Shaping a nanobody against an HNH endonuclease

The target was an HNH endonuclease from Planctomycetota, possibly a single domain of the full protein. The site combined helices and loops, with a hydrophobic patch, exposed stretches of backbone and several charged side chains.

Target sequence: MARCERGYLCKVCGKEVEELTESDLYLRYVLGEVDPELLHKLPERHIRCNPVLAQFIVAPGWPSIAIEGAFAKTELDPQFVALEESRVTRGYLRLQELGRLGLPIHDYPLPESRPEGQSSEASPR

Starting nanobody sequence: QLQLVESGGGLVQAGGSMRLSCAASRNSDVAAMGWHRQAPGKQRELVAKILYTSINYADSVKGRFTISRDNTKNTVYLQMNSLKVEDTAVYYCAAALSSDIGSYWGQGTQVTVSS

Predicted starting complex, target first:
């Protein structure tokens, strides 16, 4: 994580992404969707500035986000939506706690999203 | 504005295969892409979608259709195998940018499956 450049700018709104807990890039990394070698190369965004993903966050204190059209939750299969809401919300909540946990970056992803051989109970050999 | 260009439609015999492609007109951060279809006299329905890495298929196409995406080209593909007459429809590409709350649609491509 590039903490030496506080105020890394959101590609969408142009304002600082001041904390890890606000970062769409790191949320997607926690969800197993980002190659860790690319974390320092990919653009930053606030979570709220990616509503296609953020619409699936259903957590206390998180304001509901809605989008329109083909990828809105109302236009997706309800079972798919329920699974995505569970997955993305778990990732969001984990992201909120990462600073307290003191984990190395390669352990940020959810256990179920990690590649084989990186489970939380076994060290890679 | 984002424009979507579909290709690959046409006529095919039942049991056959066809691949559709849809390219976005710019290299914007495209968060989601997918396919809908509309048969004559029916409502437009979901076929398959990719939201980043999460894939959703309609039950009617599971196991027969495969959606995939080339992020370097902002292009989505639909591989359609074991085609049936009921797959006959206009297939529409859709996409969402990460920065927008709406979606973009292509003009559609006709797929006709003959028995």

All structures and effects came from comparing computer-predicted interfaces, and none was measured. Residues are numbered sequentially along each chain, without an antibody numbering scheme.

In the starting complex, binder A32, K49, L51, A94, A96 and S103 gathered around target F71. Binder D29 in CDR1 formed a salt bridge with target R45, CDR2 reached target F80, E84 and R87, and binder I101 in CDR3 paired its backbone with that of target E68. Each mutant was made from the working design, the best sequence up to that point.

The double mutant A32Y and D100Y was far less likely to bind, by the model. Binder A32 had rested against target F71, while D100 had only grazed target P51. The mutant could not be placed reliably, so its contacts offered no way to separate the two mutations.

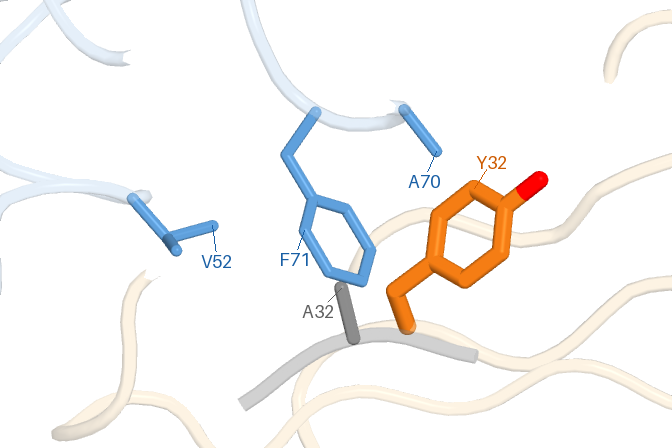
Binder A32Y near target V52, A70 and F71, with the old side chain gray, the new one orange and target residues blue. Throughout, dashed lines are the polar contacts of just the one model drawn; a bond that most other predictions lack is treated as absent in the text.

A32Y alone lowered predicted affinity sharply. Again no dependable binding arrangement emerged, so this CDR1 mutation was enough to do the damage. The space beside target F71 probably admitted a methyl group but not an aromatic ring.

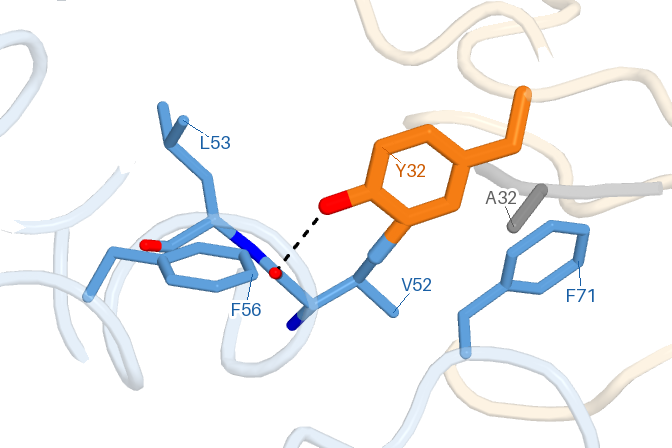
Binder A32Y with target V52, L53, F56 and F71.

Combining D29E, G34V and A94F made predicted binding much less likely. Binder D29 had paired with target R45, A94 had leaned on target F71, and G34 had just brushed the same ring. Crowding around F71 was a plausible cause, but the mutant's position was too uncertain to show it.

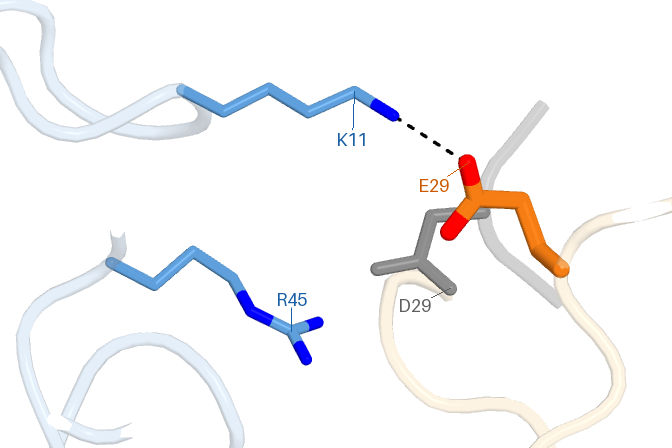
Binder D29E with target K11 and R45.

With A94R, A95L and S98R, all in CDR3, predicted affinity was far lower. The binder's alanines had lain against or near target F71, and S98 had hydrogen-bonded to target R45. The model gave no trustworthy complex. Bulk near the ring or a positive charge beside R45 could have been responsible, and the starting sequence remained the working design.

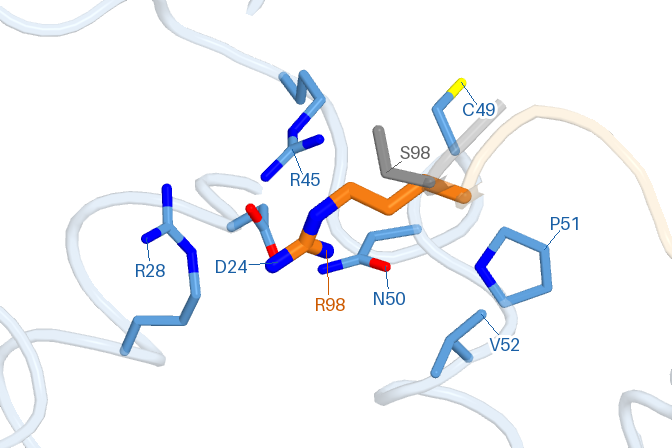
Binder S98R, overlaid on the earlier design's pose, with target D24, R28, R45, C49, N50, P51 and V52.

The pair S98A and I101H raised predicted affinity and became the working design. Binder A98 traded the hydrogen bond to target R45 for a packing contact. Binder H101 kept the contact with target I67 and the backbone pairing with E68, while also reaching P51 and hydrogen-bonding to the backbone of A66. Histidine's flat, polar ring may have suited this mixed surface, although neither mutation was tested alone.

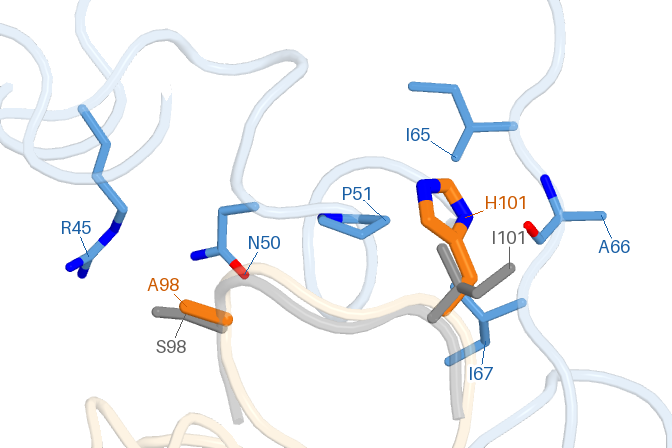
Binder I101H and S98A with target R45, N50, P51, I65, A66 and I67.

S99R left the nanobody less likely to bind, by the model. Serine and arginine at this CDR3 position both touched target V12, so the contacts did not explain the loss. A long, charged side chain may have been costly to accommodate without a new partner.

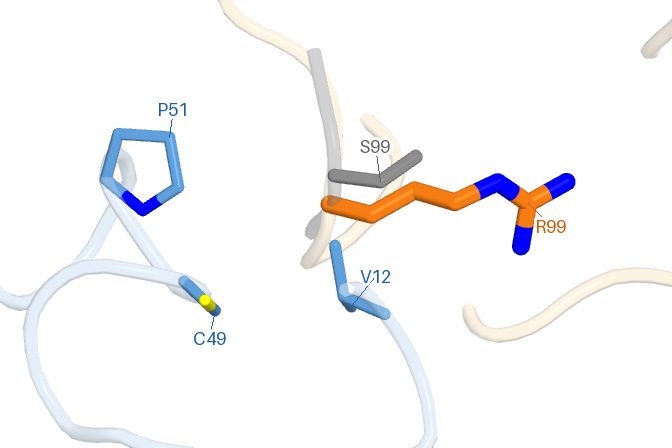
Binder S99R with target V12, C49 and P51.

For A98N, predicted affinity was lower. The binder's asparagine still lay against target R45 and added a hydrogen bond to target N50, while binder Y52 gained contacts with target E33 and L53. These gains did not account for the result. One possibility was that the new bond failed to repay the cost of stripping water from the amide.

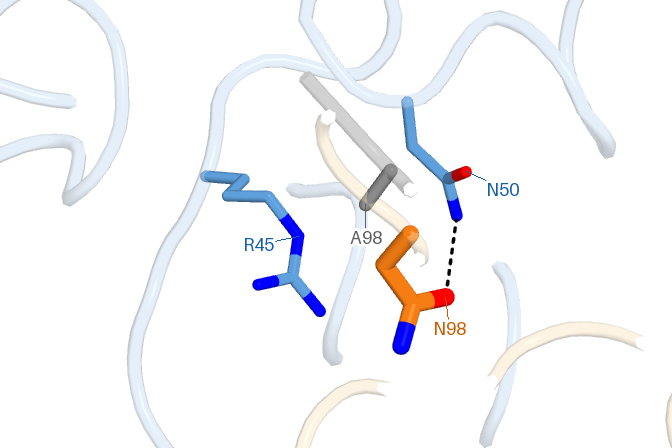
Binder A98N with target R45 and N50.

S103Q produced a large drop in predicted affinity. In CDR3, serine had fitted against target G69 and F71 and hydrogen-bonded to the backbone of A70. Glutamine kept that bond but packed against G69 and A70, leaving F71, and binder H101 lost touch with target I67. The longer side chain seemed to disturb the fit along this target loop.

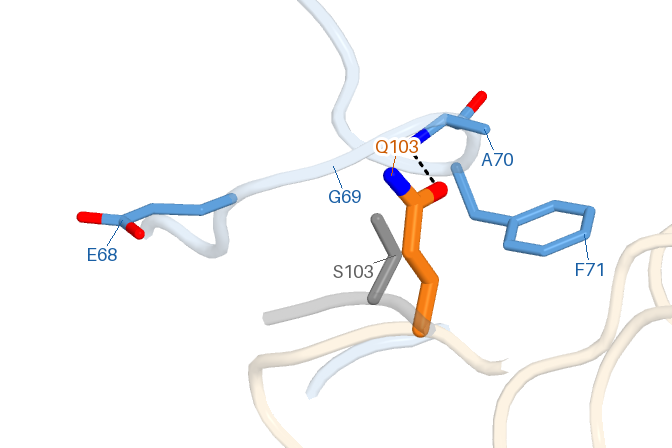
Binder S103Q with target E68, G69, A70 and F71.

The mutant carrying G34K and S103A was predicted to be far less likely to bind. No reliable complex was obtained. Lysine put length and charge where binder G34 had skimmed target F71, and alanine removed the hydroxyl from a serine that had bonded to target A70. Either could have contributed.

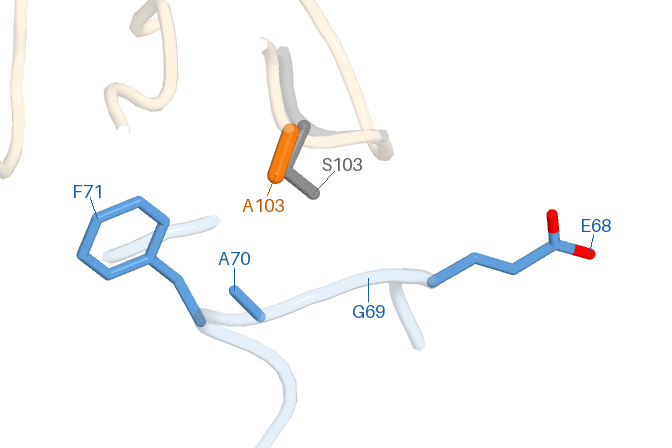
Binder S103A with target E68, G69, A70 and F71.

S54R, in CDR2, gave higher predicted affinity and was carried forward. Serine had touched target F80 and hydrogen-bonded to E84 and R87. Arginine lay along these same residues and formed a salt bridge with E84, apparently outweighing the nearby positive charge of R87. Elsewhere, binder H36 met target A70, binder L51 met target L76, and binder N56 bonded to the backbone of target D77.

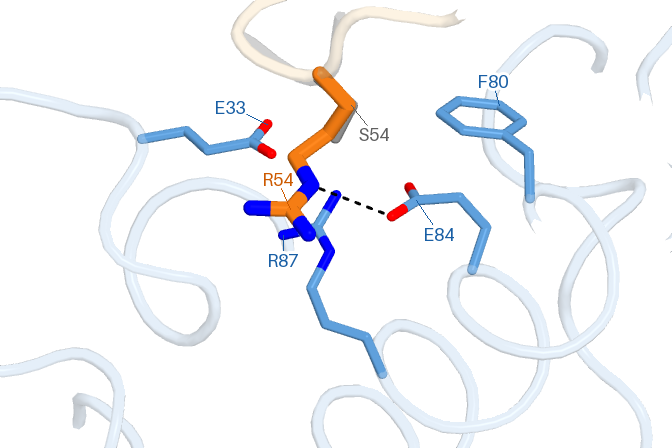
Binder S54R with target E33, F80, E84 and R87.

L51I made binding more likely, by the model, and joined the working design. This CDR2 residue kept its contacts with target F56, F71 and L76 but gave up F80. No new contact explained the gain, though isoleucine, which branches closer to the backbone, may have fitted the hydrophobic patch more comfortably.

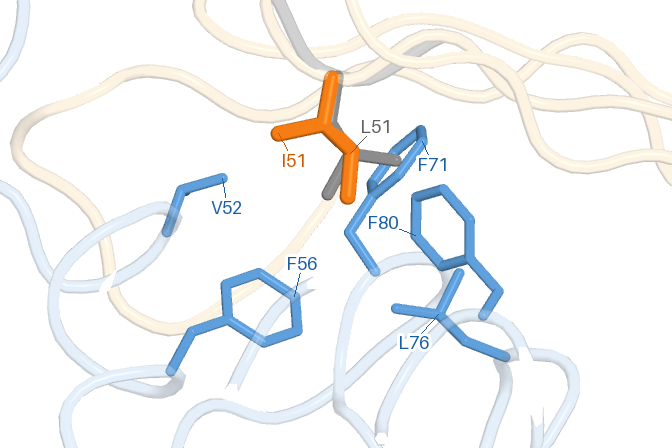
Binder L51I with target V52, F56, F71, L76 and F80.

With R54V, predicted affinity fell. Valine still touched target F80 and E84, but could not form the salt bridge and no longer reached target R87. Binder I51 picked up target F80, while binder K49 and N56 lost hydrogen bonds to the backbones of target E75 and D77. Hydrophobic contact appeared to be a poor substitute for arginine's reach and charge.

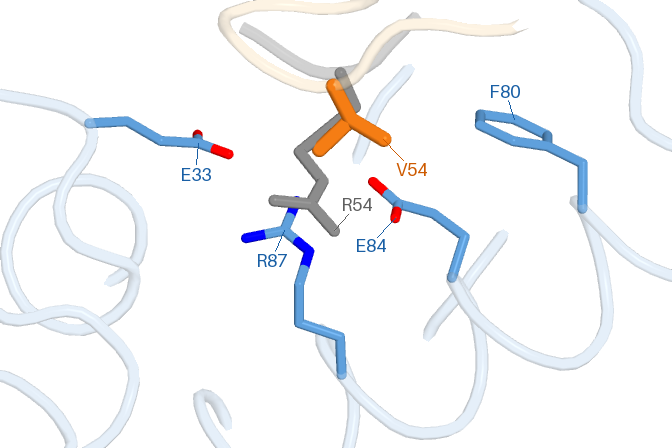
Binder R54V with target E33, F80, E84 and R87.

Together, R54S, H101T and S103A reduced the modelled likelihood of binding. Binder S54 returned to hydrogen bonding in place of the salt bridge with target E84, and the bonds to the target E75 and D77 backbones again disappeared. Binder T101 kept its backbone pairing but lost target P51, while A103 retained target F71 but lost G69 and the bond to A70. The decline could not be assigned to any one mutation.

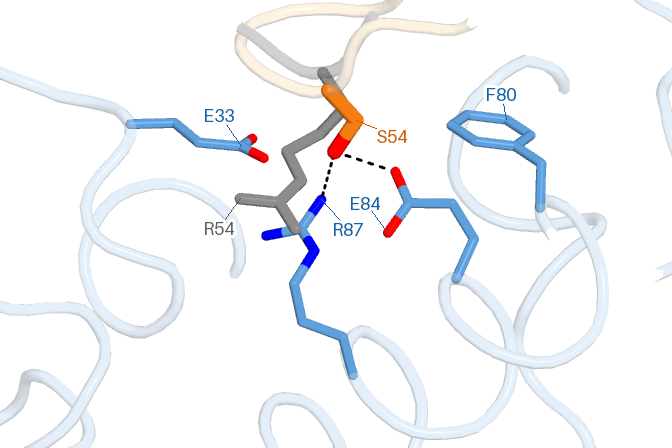
Binder R54S with target E33, F80, E84 and R87.

The triple mutant K49T, S99G and D100E had higher predicted affinity and became the working design. Binder K49 had contacted target A70, F71, E75 and L76, whereas threonine kept only F71. Binder framework residue L46 now met target L76, and binder N56 lost its bond to target D77. In CDR3, G99 exchanged contact with target V12 for a backbone hydrogen bond to target C49, and E100, like the aspartate before it, hardly engaged the target. Glycine's flexibility or threonine's smaller size may have helped, but their effects were not separated.

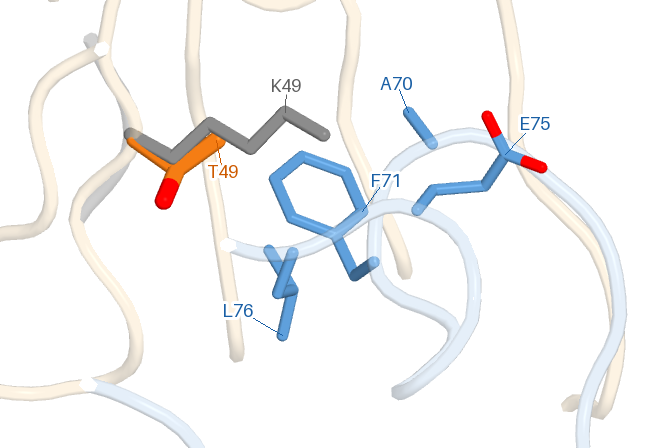
Binder K49T with target A70, F71, E75 and L76.

T53E with H101Y left predicted affinity essentially unchanged, and neither was kept. Binder E53 stayed against target E33 but lost threonine's hydrogen bond to it. Binder Y101 preserved the contacts with target P51 and E68 and reached I67, which histidine by then no longer touched. A loss and a gain may have cancelled, or both may have been minor.

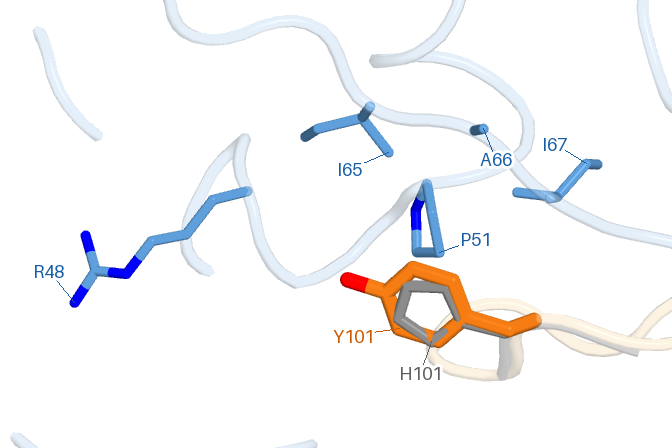
Binder H101Y with target R48, P51, I65, A66 and I67.

The combination of D29E, T53M and A98Y was less likely to bind, by the model. Binder E29 maintained salt bridges with target K11 and R45 but stopped packing against K11, and M53 lacked the hydrogen bond to target E33. Binder Y98 touched target N50 as well as R45, and I51 gained target V52. As with A98N, a larger residue at position 98 accompanied a loss, although here the other mutations could have caused it.

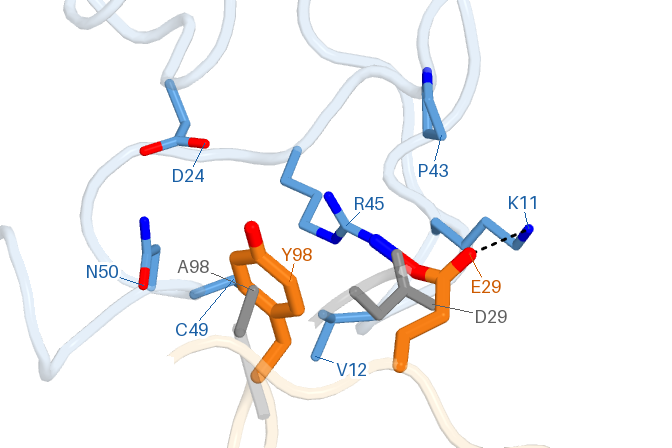
Binder A98Y and D29E with target K11, V12, D24, P43, R45, C49 and N50.

G102Y made no appreciable difference to predicted affinity and was not adopted. Glycine and tyrosine alike only skirted target E68, suggesting that a side chain at this CDR3 position pointed largely away from the interface.

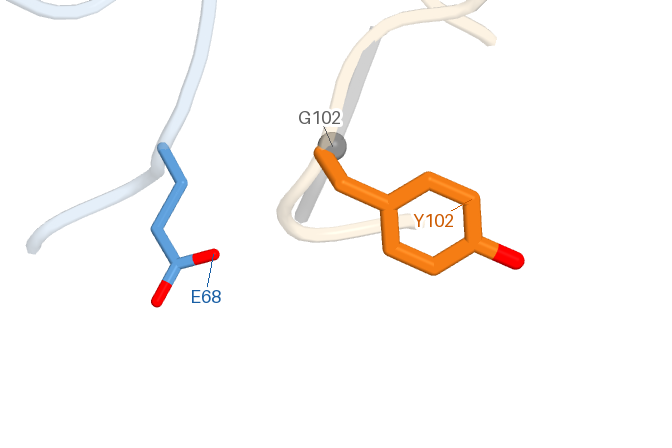
Binder G102Y with target E68.

The best design overall carried K49T, L51I, S54R, S98A, S99G, D100E and I101H. Its interface was modelled with confidence, and its predicted affinity was far higher than that of the starting nanobody.

Final sequence: QLQLVESGGGLVQAGGSMRLSCAASRNSDVAAMGWHRQAPGKQRELVATIIYTRINYADSVKGRFTISRDNTKNTVYLQMNSLKVEDTAVYYCAAALAGEHGSYWGQGTQVTVSS

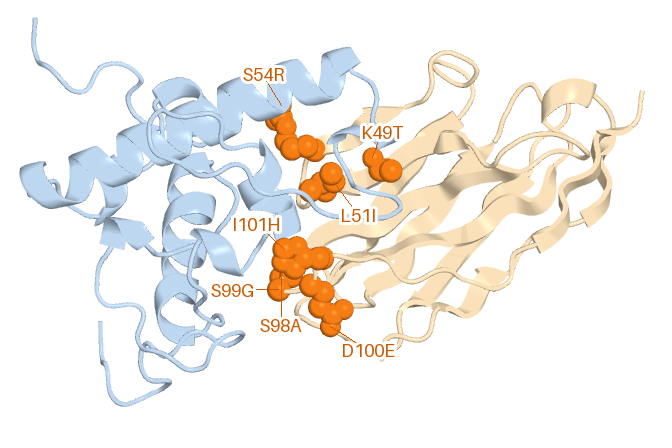
The whole final complex, with the target pale blue, the binder pale orange and side chains that differ from the start as orange spheres.

The predictions favored a binder that cradled target F71 with small residues, namely A32, T49, A94 and A96, and set the branched hydrophobic I51 against target F56 and F71. Binder S103 held the adjoining target backbone at A70. Around this core they favored complementary charges, with binder R54 facing target E84 and binder D29 facing target K11 and R45, while binder Y52 and T53 hydrogen-bonded to target N50 and E33. The preferred CDR3 had a compact A98 against target R45, and G99 and H101 pairing with the target backbone at C49 and E68, although these three residues arrived only in combined mutants.

The predictions argued most strongly against added bulk around target F71, shown singly at binder positions 32 and 103 and only in combinations at 34, 94 and 95. They also disfavored asparagine at 98, arginine at 99 and valine in place of arginine at 54. Extra contacts did not reliably raise predicted affinity, which appeared to depend more on matching each side chain's size and charge to its part of the site.